Substitutions in a minibinder against a Lysobacter DUF4426 protein

The target was a DUF4426 domain-containing protein from an unclassified Lysobacter, and the sequence used may represent just one domain. Its site comprised a face of beta strands, bordered by loops and a short helical stretch. All structures and effects on binding described here were computed, and none was measured.

Target sequence: MKTLKTRIALASLCVMTACSGNSAPDQKVRPATTAQASLQTLTSHVNGKTFILSATPTHALQPGIARQYGIEQRDDTTMVLVSVTDASGNAIDPGTAQVTVSAGIVPATPTEIAMKPIQVEGFANLVGIVTAKPPVKLNIQMMVQDGAAQTSQSFTRDVLPR

Starting binder sequence: NENFSEEDRKLYKKFEKRIEELFEELKEEAKKAKNPKEFEKVIKYYKKKVKKLFSNEEYKSNQIEYQYFLQKLQKLLRKIKADQ

Here is the predicted structure of the unmutated complex.
Amino acid sequence: MKTLKTRIALASLCVMTACSGNSAPDQKVRPATTAQASLQTLTSHVNGKTFILSATPTHALQPGIARQYGIEQRDDTTMVLVSVTDASGNAIDPGTAQVTVSAGIVPATPTEIAMKPIQVEGFANLVGIVTAKPPVKLNIQMMVQDGAAQTSQSFTRDVLPR
Amino acid sequence: NENFSEEDRKLYKKFEKRIEELFEELKEEAKKAKNPKEFEKVIKYYKKKVKKLFSNEEYKSNQIEYQYFLQKLQKLLRKIKADQ
Repeated sequence: MKTLKTRIALASLCVMTACSGNSAPDQKVRPATTAQASLQTLTSHVNGKTFILSATPTHALQPGIARQYGIEQRDDTTMVLVSVTDASGNAIDPGTAQVTVSAGIVPATPTEIAMKPIQVEGFANLVGIVTAKPPVKLNIQMMVQDGAAQTSQSFTRDVLPR
Repeated sequence: NENFSEEDRKLYKKFEKRIEELFEELKEEAKKAKNPKEFEKVIKYYKKKVKKLFSNEEYKSNQIEYQYFLQKLQKLLRKIKADQ
């Protein structure tokens, strides 16, 4: 018995299920415009720092908040934000850590996007823009390297139109 | 849908007002703290209240808005500590 069930679950279902594990299937888009963006992040813990990636269509941001991050709001862009905290959840600078973000339209292979440092309330943040017309499913990957420590995390985001 | 967008803006204004009220309460309660232990209790209490507000059912903020208000709170805490 070569454990066909175990191999199939690890090779096939794990990839598909992991990408949608924190989000309901496409059916969650049936509740109005608000639910998807509020609940899903990528989180990496590296050398006592917590890196949190969030992604939201720019049209869904409150205009005052978009201005604070220097974001032009469009119907076809998604903002990617990386914020850094300590173990207690206090905002800190990334320090010596190197953060690389890649994004792409599923099923294409993600490619690196430009991340720009932005100070908000005196704290460093990294902001990037993905151009893709909704409705669209994005695959977003965050890689964090800090000295010898390195992590890579990814998730799939359903991006809804206005 | 314009109707959803207008409703979301109204809910956001209520949510923003509630956060600003919590920040004012934090400033007043921090002034009353008589020692560092009481000060830390005030800080922990209001951090929890802000986090609870983001789980509010009426307005479901996105994570970018949550990070924005957490950084505003952290800036406020720095000012309060500097005034001690």

The 84-residue binder met this site mainly through its third helix, which ran from target T56, L61, M79 and L81 toward E121 and F123. Each design was compared with the parent sequence, meaning the best one found up to that point. Substitutions always refer to the binder.

The first design combined E65K and Q71L in the third helix. Binder E65 had rested against target Q62 and I65, while Q71 lay on target F123 and hydrogen-bonded to N125. The pair was predicted to diminish binding greatly, and no reliable pose emerged. Either the charge reversal or the loss of a hydrogen-bonding amide could have contributed.

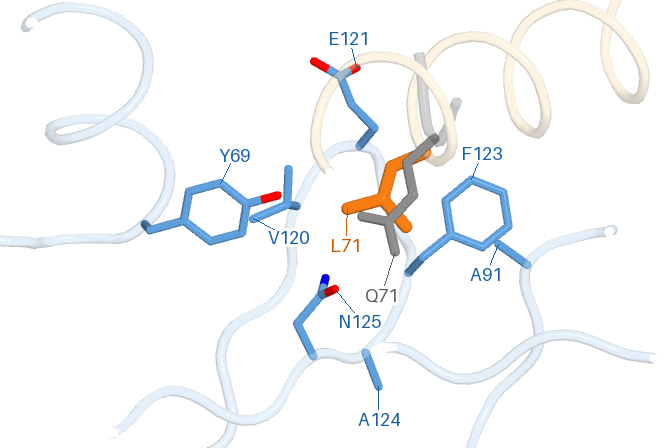
Q71L laid onto the parent pose near target F123 and N125, with the old side chain gray, the new one orange and target residues blue. These views use one predicted model apiece and draw its polar contacts as dashes; the text counts only contacts that most of the models share.

The next design carried D8T in the first helix and Q74E in the third. Binder D8 had no steady target contact, and Q74 touched target N90 and F123. Predicted binding was essentially unchanged. In a different pose, E74 lay against target A91 and F123, while T8 stayed clear. Glutamate closely resembles glutamine in shape, which may explain the tolerance.

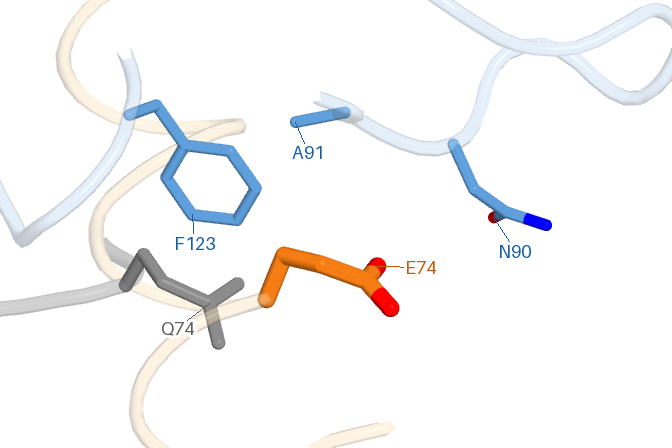
Q74E near target N90, A91 and F123, with the parent laid onto the new pose.

K72L replaced a third-helix lysine that lay against target E121. This design was predicted to bind much worse. The pose shifted, and leucine touched target S12 as well as E121, while binder N62 lost target T56. Leucine preserved contact but removed a positive charge beside a carboxylate, a likely cause of the decline.

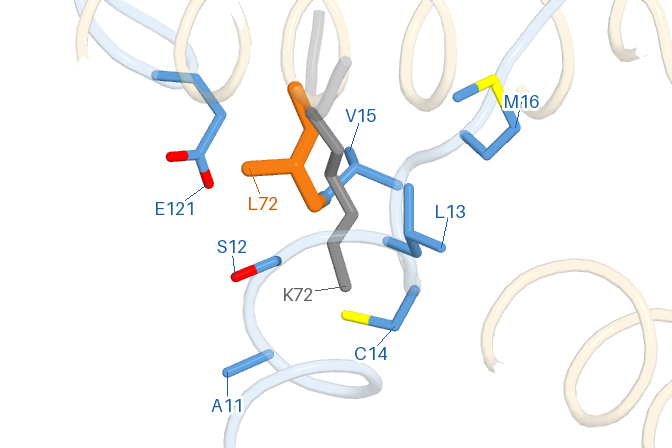
K72L near target S12 and E121, with the parent laid onto the new pose.

K72D was then paired with R78A, which removed an arginine resting on target F123 farther along the helix. Together they were predicted to diminish binding sharply, leaving no dependable pose. Aspartate would probably be repelled by target E121, although this design alone could not separate that effect from the loss of arginine.

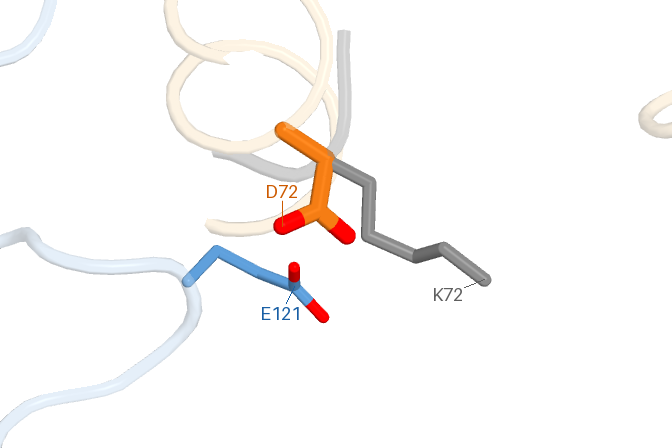
K72D beside target E121, with the variant laid onto the parent pose.

Another design joined I64R to Q71F. Binder I64 sat among target T56, L61, M79 and L81, and Q71 supplied the hydrogen bond to target N125. Binding was predicted to be far worse, and the complex could not be modelled with confidence. A long, charged arginine would plausibly suit that largely nonpolar patch poorly, but the bulky phenylalanine may also have interfered.

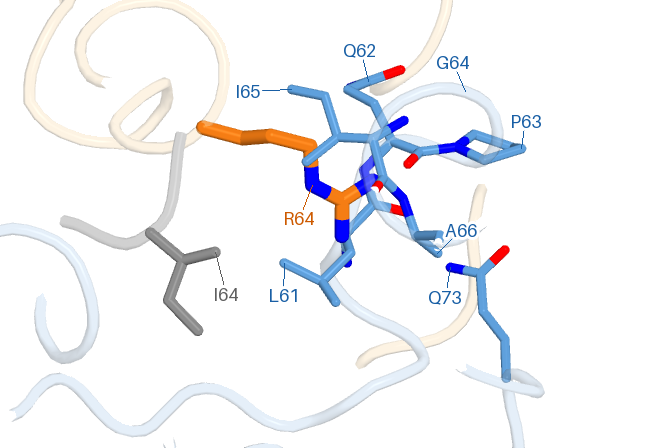
I64R near target L61, Q62 and I65, with the variant laid onto the parent pose.

R78I exchanged the arginine on target F123 for a branched hydrocarbon side chain. The prediction showed no appreciable change in binding. Isoleucine only grazed F123, and in the shifted pose binder Q71 gained contact with target A91. The arginine's contact therefore seemed to contribute little.

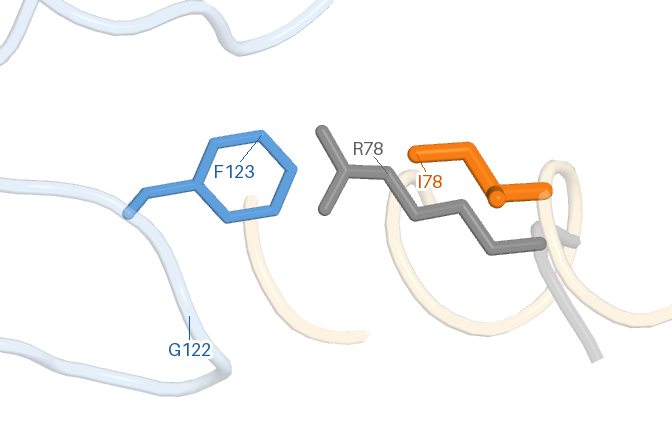
R78I beside target G122 and F123.

R78A by itself cut the same side chain back to a methyl group. It was predicted to bind about as well as the parent sequence, even though alanine made no steady contact and binder K75 lost its salt bridge to target E121. This suggested that K72D had been the main liability in the earlier pair.

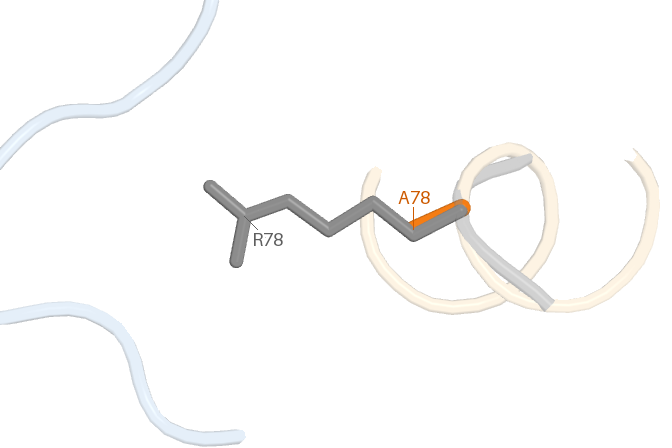
R78A with the parent laid onto the new pose and no target residue close enough to draw.

The following design contained N1H, F69Q and K72Y. Binder N1, at the chain's tip, had brushed target R162, F69 in the third helix had grazed target I65, and K72 lay against E121. The combination was predicted to diminish binding. H1 still brushed R162, Q69 made no steady contact, and Y72 remained against E121. Loss of the lysine's charge again offered an explanation, though the other substitutions could have shared responsibility.

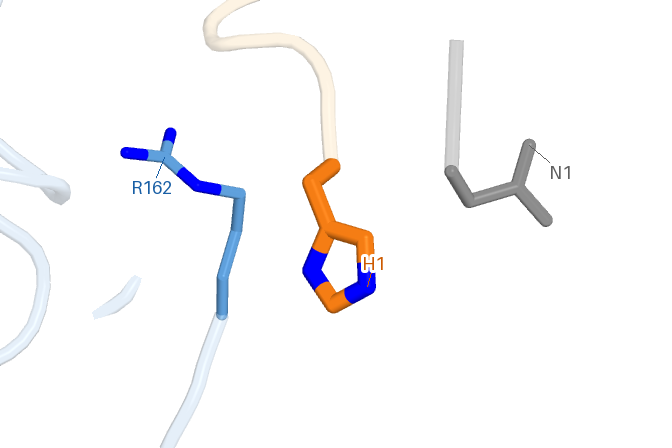
N1H beside target R162, with the parent laid onto the new pose.

E65F put an aromatic ring where glutamate had touched target Q62 and I65. The result was predicted to bind worse. Phenylalanine kept only the I65 contact, and as the pose shifted, binder N62 and Q67 lost target T56 and L81, respectively. The ring may have been too bulky to let the helix settle as before.

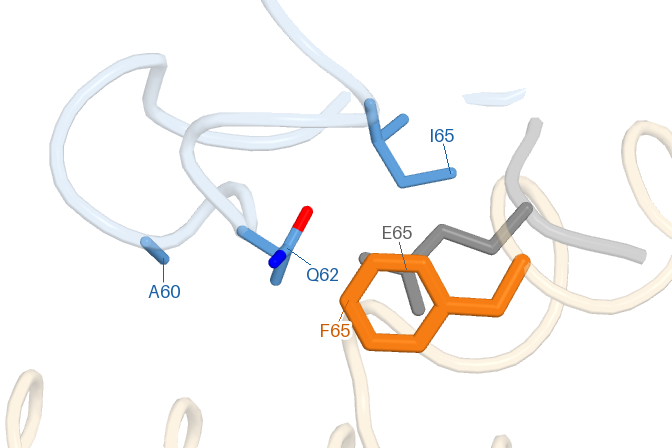
E65F near target A60, Q62 and I65, with the parent laid onto the new pose.

N62L and Q67H were tried together. Binder N62, in the loop before the third helix, touched target S38 and T56, while Q67 lay on target L81. Predicted binding stayed about level. L62 had no steady contact, but H67 hydrogen-bonded to target S83 and N125. The shifted pose also brought binder R9 near the like-charged target R162, so gains and losses may have cancelled. The starting sequence remained the parent.

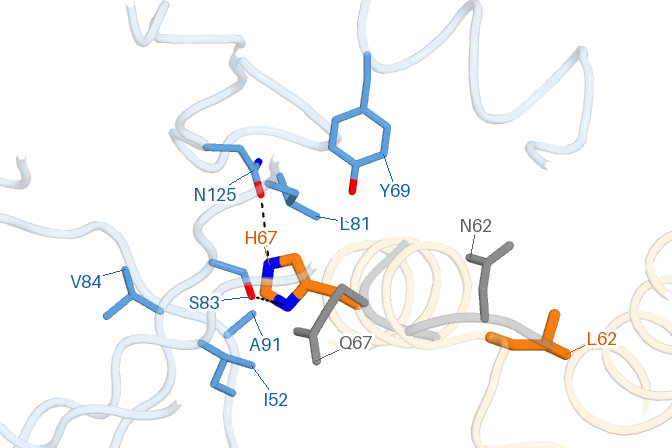
Q67H and N62L, with target residues including L81, S83 and N125.

I64V removed one carbon from the side chain seated among target T56, L61, M79 and L81. It was predicted to boost binding, and the design became the parent sequence. Valine kept L61, M79 and L81 and exchanged T56 for target Y69, while binder Q71 reached target A91. A smaller side chain that was still nonpolar probably let the helix fit this patch more comfortably.

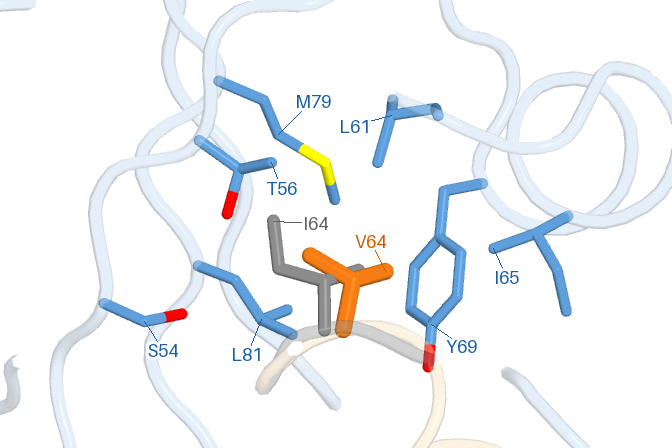
I64V among target T56, L61, Y69, M79 and L81.

On this background, E65T shortened a glutamate that now only skimmed target Q62 and I65. It left predicted binding much the same. Threonine lightly touched I65, and binder F4 gained contact with target L61. A negative charge at position 65 was apparently dispensable.

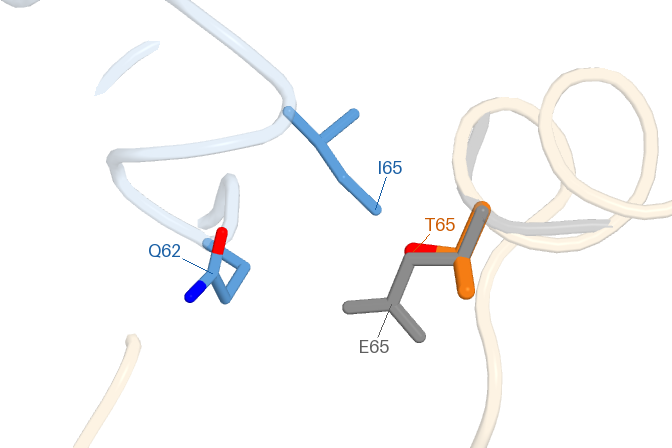
E65T beside target Q62 and I65.

K72L was next made in the valine-containing parent, where the lysine still lay against target E121. It was predicted to diminish binding severely. Leucine touched target A11 and E121, and binder Y68 gained a hydrogen bond to E121, as it had with the earlier K72L and K72Y designs. That bond evidently did not compensate, supporting the inference that position 72 benefited from a positive charge.

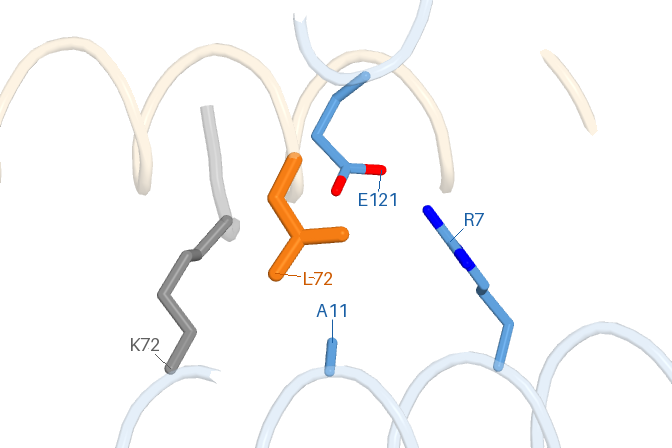
K72L near target R7, A11 and E121, with the parent laid onto the new pose.

E2R, K47L and Q63E altered three separate regions. Binder E2, in the N-terminal loop, touched target L160, K47 in the second helix hydrogen-bonded to target N90, and Q63 in the third lay on target T41 and S54. This design was predicted to bind worse and adopted a different pose. R2 and L47 had no steady contacts, whereas E63 kept its partners and added target I52. The lost contacts were plausible causes, but no substitution was isolated.

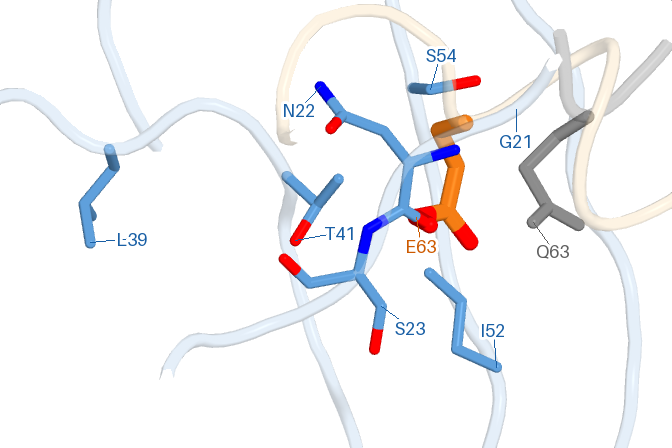
Q63E near target T41, I52 and S54.

K47R was then combined with Q71L. The lysine had hydrogen-bonded to target N90, and the glutamine had touched target A91 and F123 while bonding to N125. The pair was predicted to boost binding, and both were carried forward. R47 kept the N90 bond and added one to the backbone of target S88, as its branched guanidinium group allowed. L71 lay against target V120, E121 and F123, perhaps trading a hydrogen bond for nonpolar packing. Neither could be credited alone, but leucine's acceptance here cast suspicion on E65K in the first design, albeit in a different background.

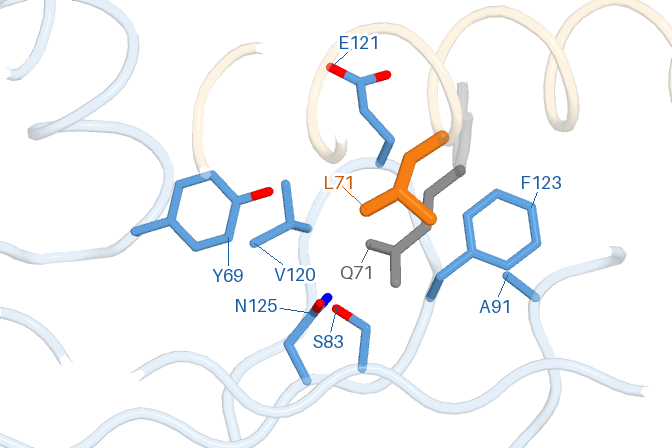
Q71L near target V120, E121, F123 and N125.

The next design introduced E65D, L71Q and Q74E. In the parent, binder E65 touched target I65 and hydrogen-bonded to the Q62 backbone, and L71 lay on target V120, E121 and F123. Binder Q74 touched target N90, A91 and F123 and bonded to the A91 backbone. This combination was predicted to bind better and became the parent sequence. D65 made only glancing contacts, Q71 recovered its bond to target N125, and E74 kept its neighbors without the backbone bond. R47 lost its bond to target S88, while binder E2 gained contacts with target P57 and L160. The improvement may have come partly from this seating of the N-terminus, since the local changes did not clearly explain it.

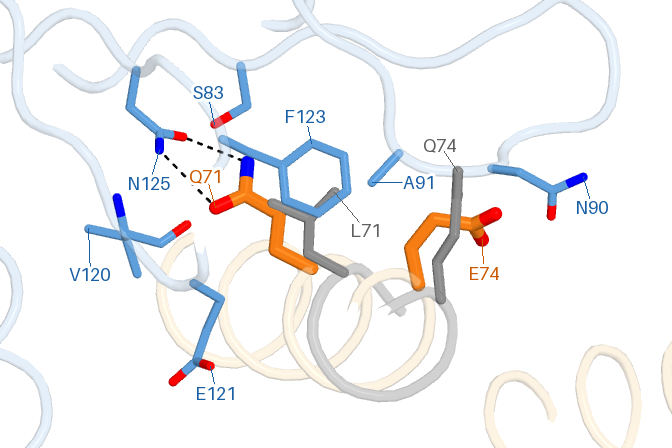
L71Q and Q74E near target N90, A91, F123 and N125, with the parent laid onto the new pose.

E2D shortened that N-terminal glutamate by one methylene. E2 had lain on target P57 and L160, formed a salt bridge with R157, and hydrogen-bonded to H59 and the backbones of L160 and P161. The substitution was predicted to diminish binding. Aspartate merely brushed target R162, and binder F4 lost its backbone bond to target H59. Because the charge was preserved, the shorter reach was the likely cause.

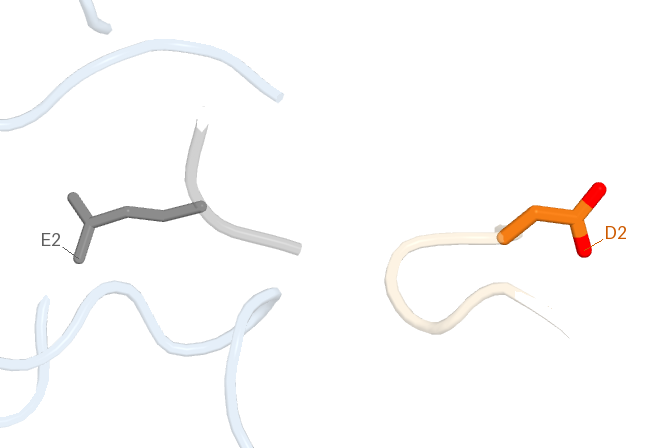
E2D with the parent laid onto the new pose and no target residue close enough to draw.

N3M replaced the neighboring asparagine, which lay against target R162 and hydrogen-bonded to it. The design was predicted to bind worse than its parent. Methionine only grazed target A60, and the backbone bonds from binder E2 and F4 to target H59 disappeared, despite new bonds from binder Q67 to target I52 and S54. The asparagine amide had probably helped hold the whole N-terminal segment in place.

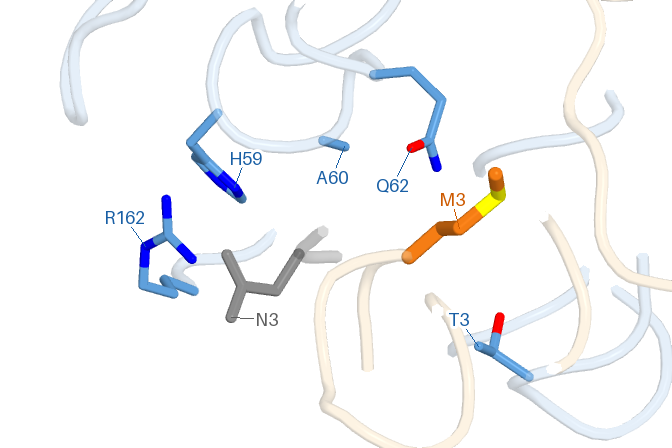
N3M near target H59, A60 and R162.

The best design overall was thus the one produced by E65D, L71Q and Q74E. It differed from the start by K47R, I64V, E65D and Q74E, with glutamine restored at position 71. It was predicted to bind far better than the starting binder, and its interface was modelled with confidence.

Final binder sequence: NENFSEEDRKLYKKFEKRIEELFEELKEEAKKAKNPKEFEKVIKYYRKKVKKLFSNEEYKSNQVDYQYFLQKLEKLLRKIKADQ

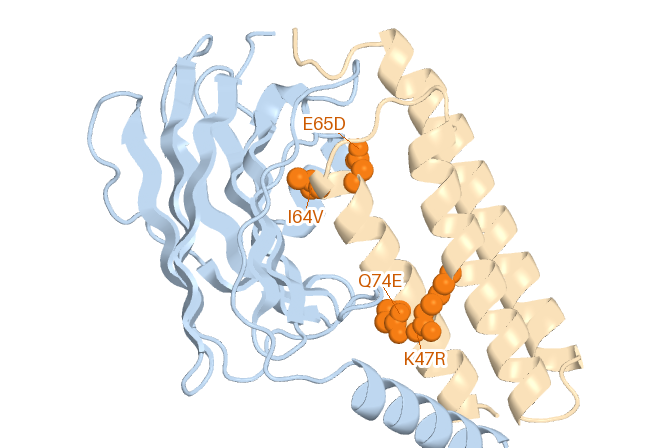
The final complex, with the target pale blue, the binder pale orange and side chains that differ from the start shown as orange spheres.

Against this target, the predictions favored a compact nonpolar side chain at binder position 64, with valine fitting target L61, Y69, M79 and L81, and lysine at position 72 beside target E121. They also favored a full-length glutamate at position 2 and asparagine at position 3, holding the N-terminus against target H59, R157 and the segment from L160 to R162. Binder Y68, on target I65, Q68, Y69 and V120, and R47, bonded to target N90, completed the modelled interface, though the former was never varied and the latter never tested alone.

The predictions allowed more freedom elsewhere. Position 71 accepted glutamine or leucine beside target F123, position 74 accepted glutamine or glutamate, position 65 tolerated glutamate, aspartate or threonine, and position 78 needed no large side chain. They argued against removing the positive charge at 72, shortening the glutamate at 2, or placing methionine at 3 or phenylalanine at 65. Arginine at 64 and lysine at 65 also looked best avoided, although each was tried only alongside another substitution.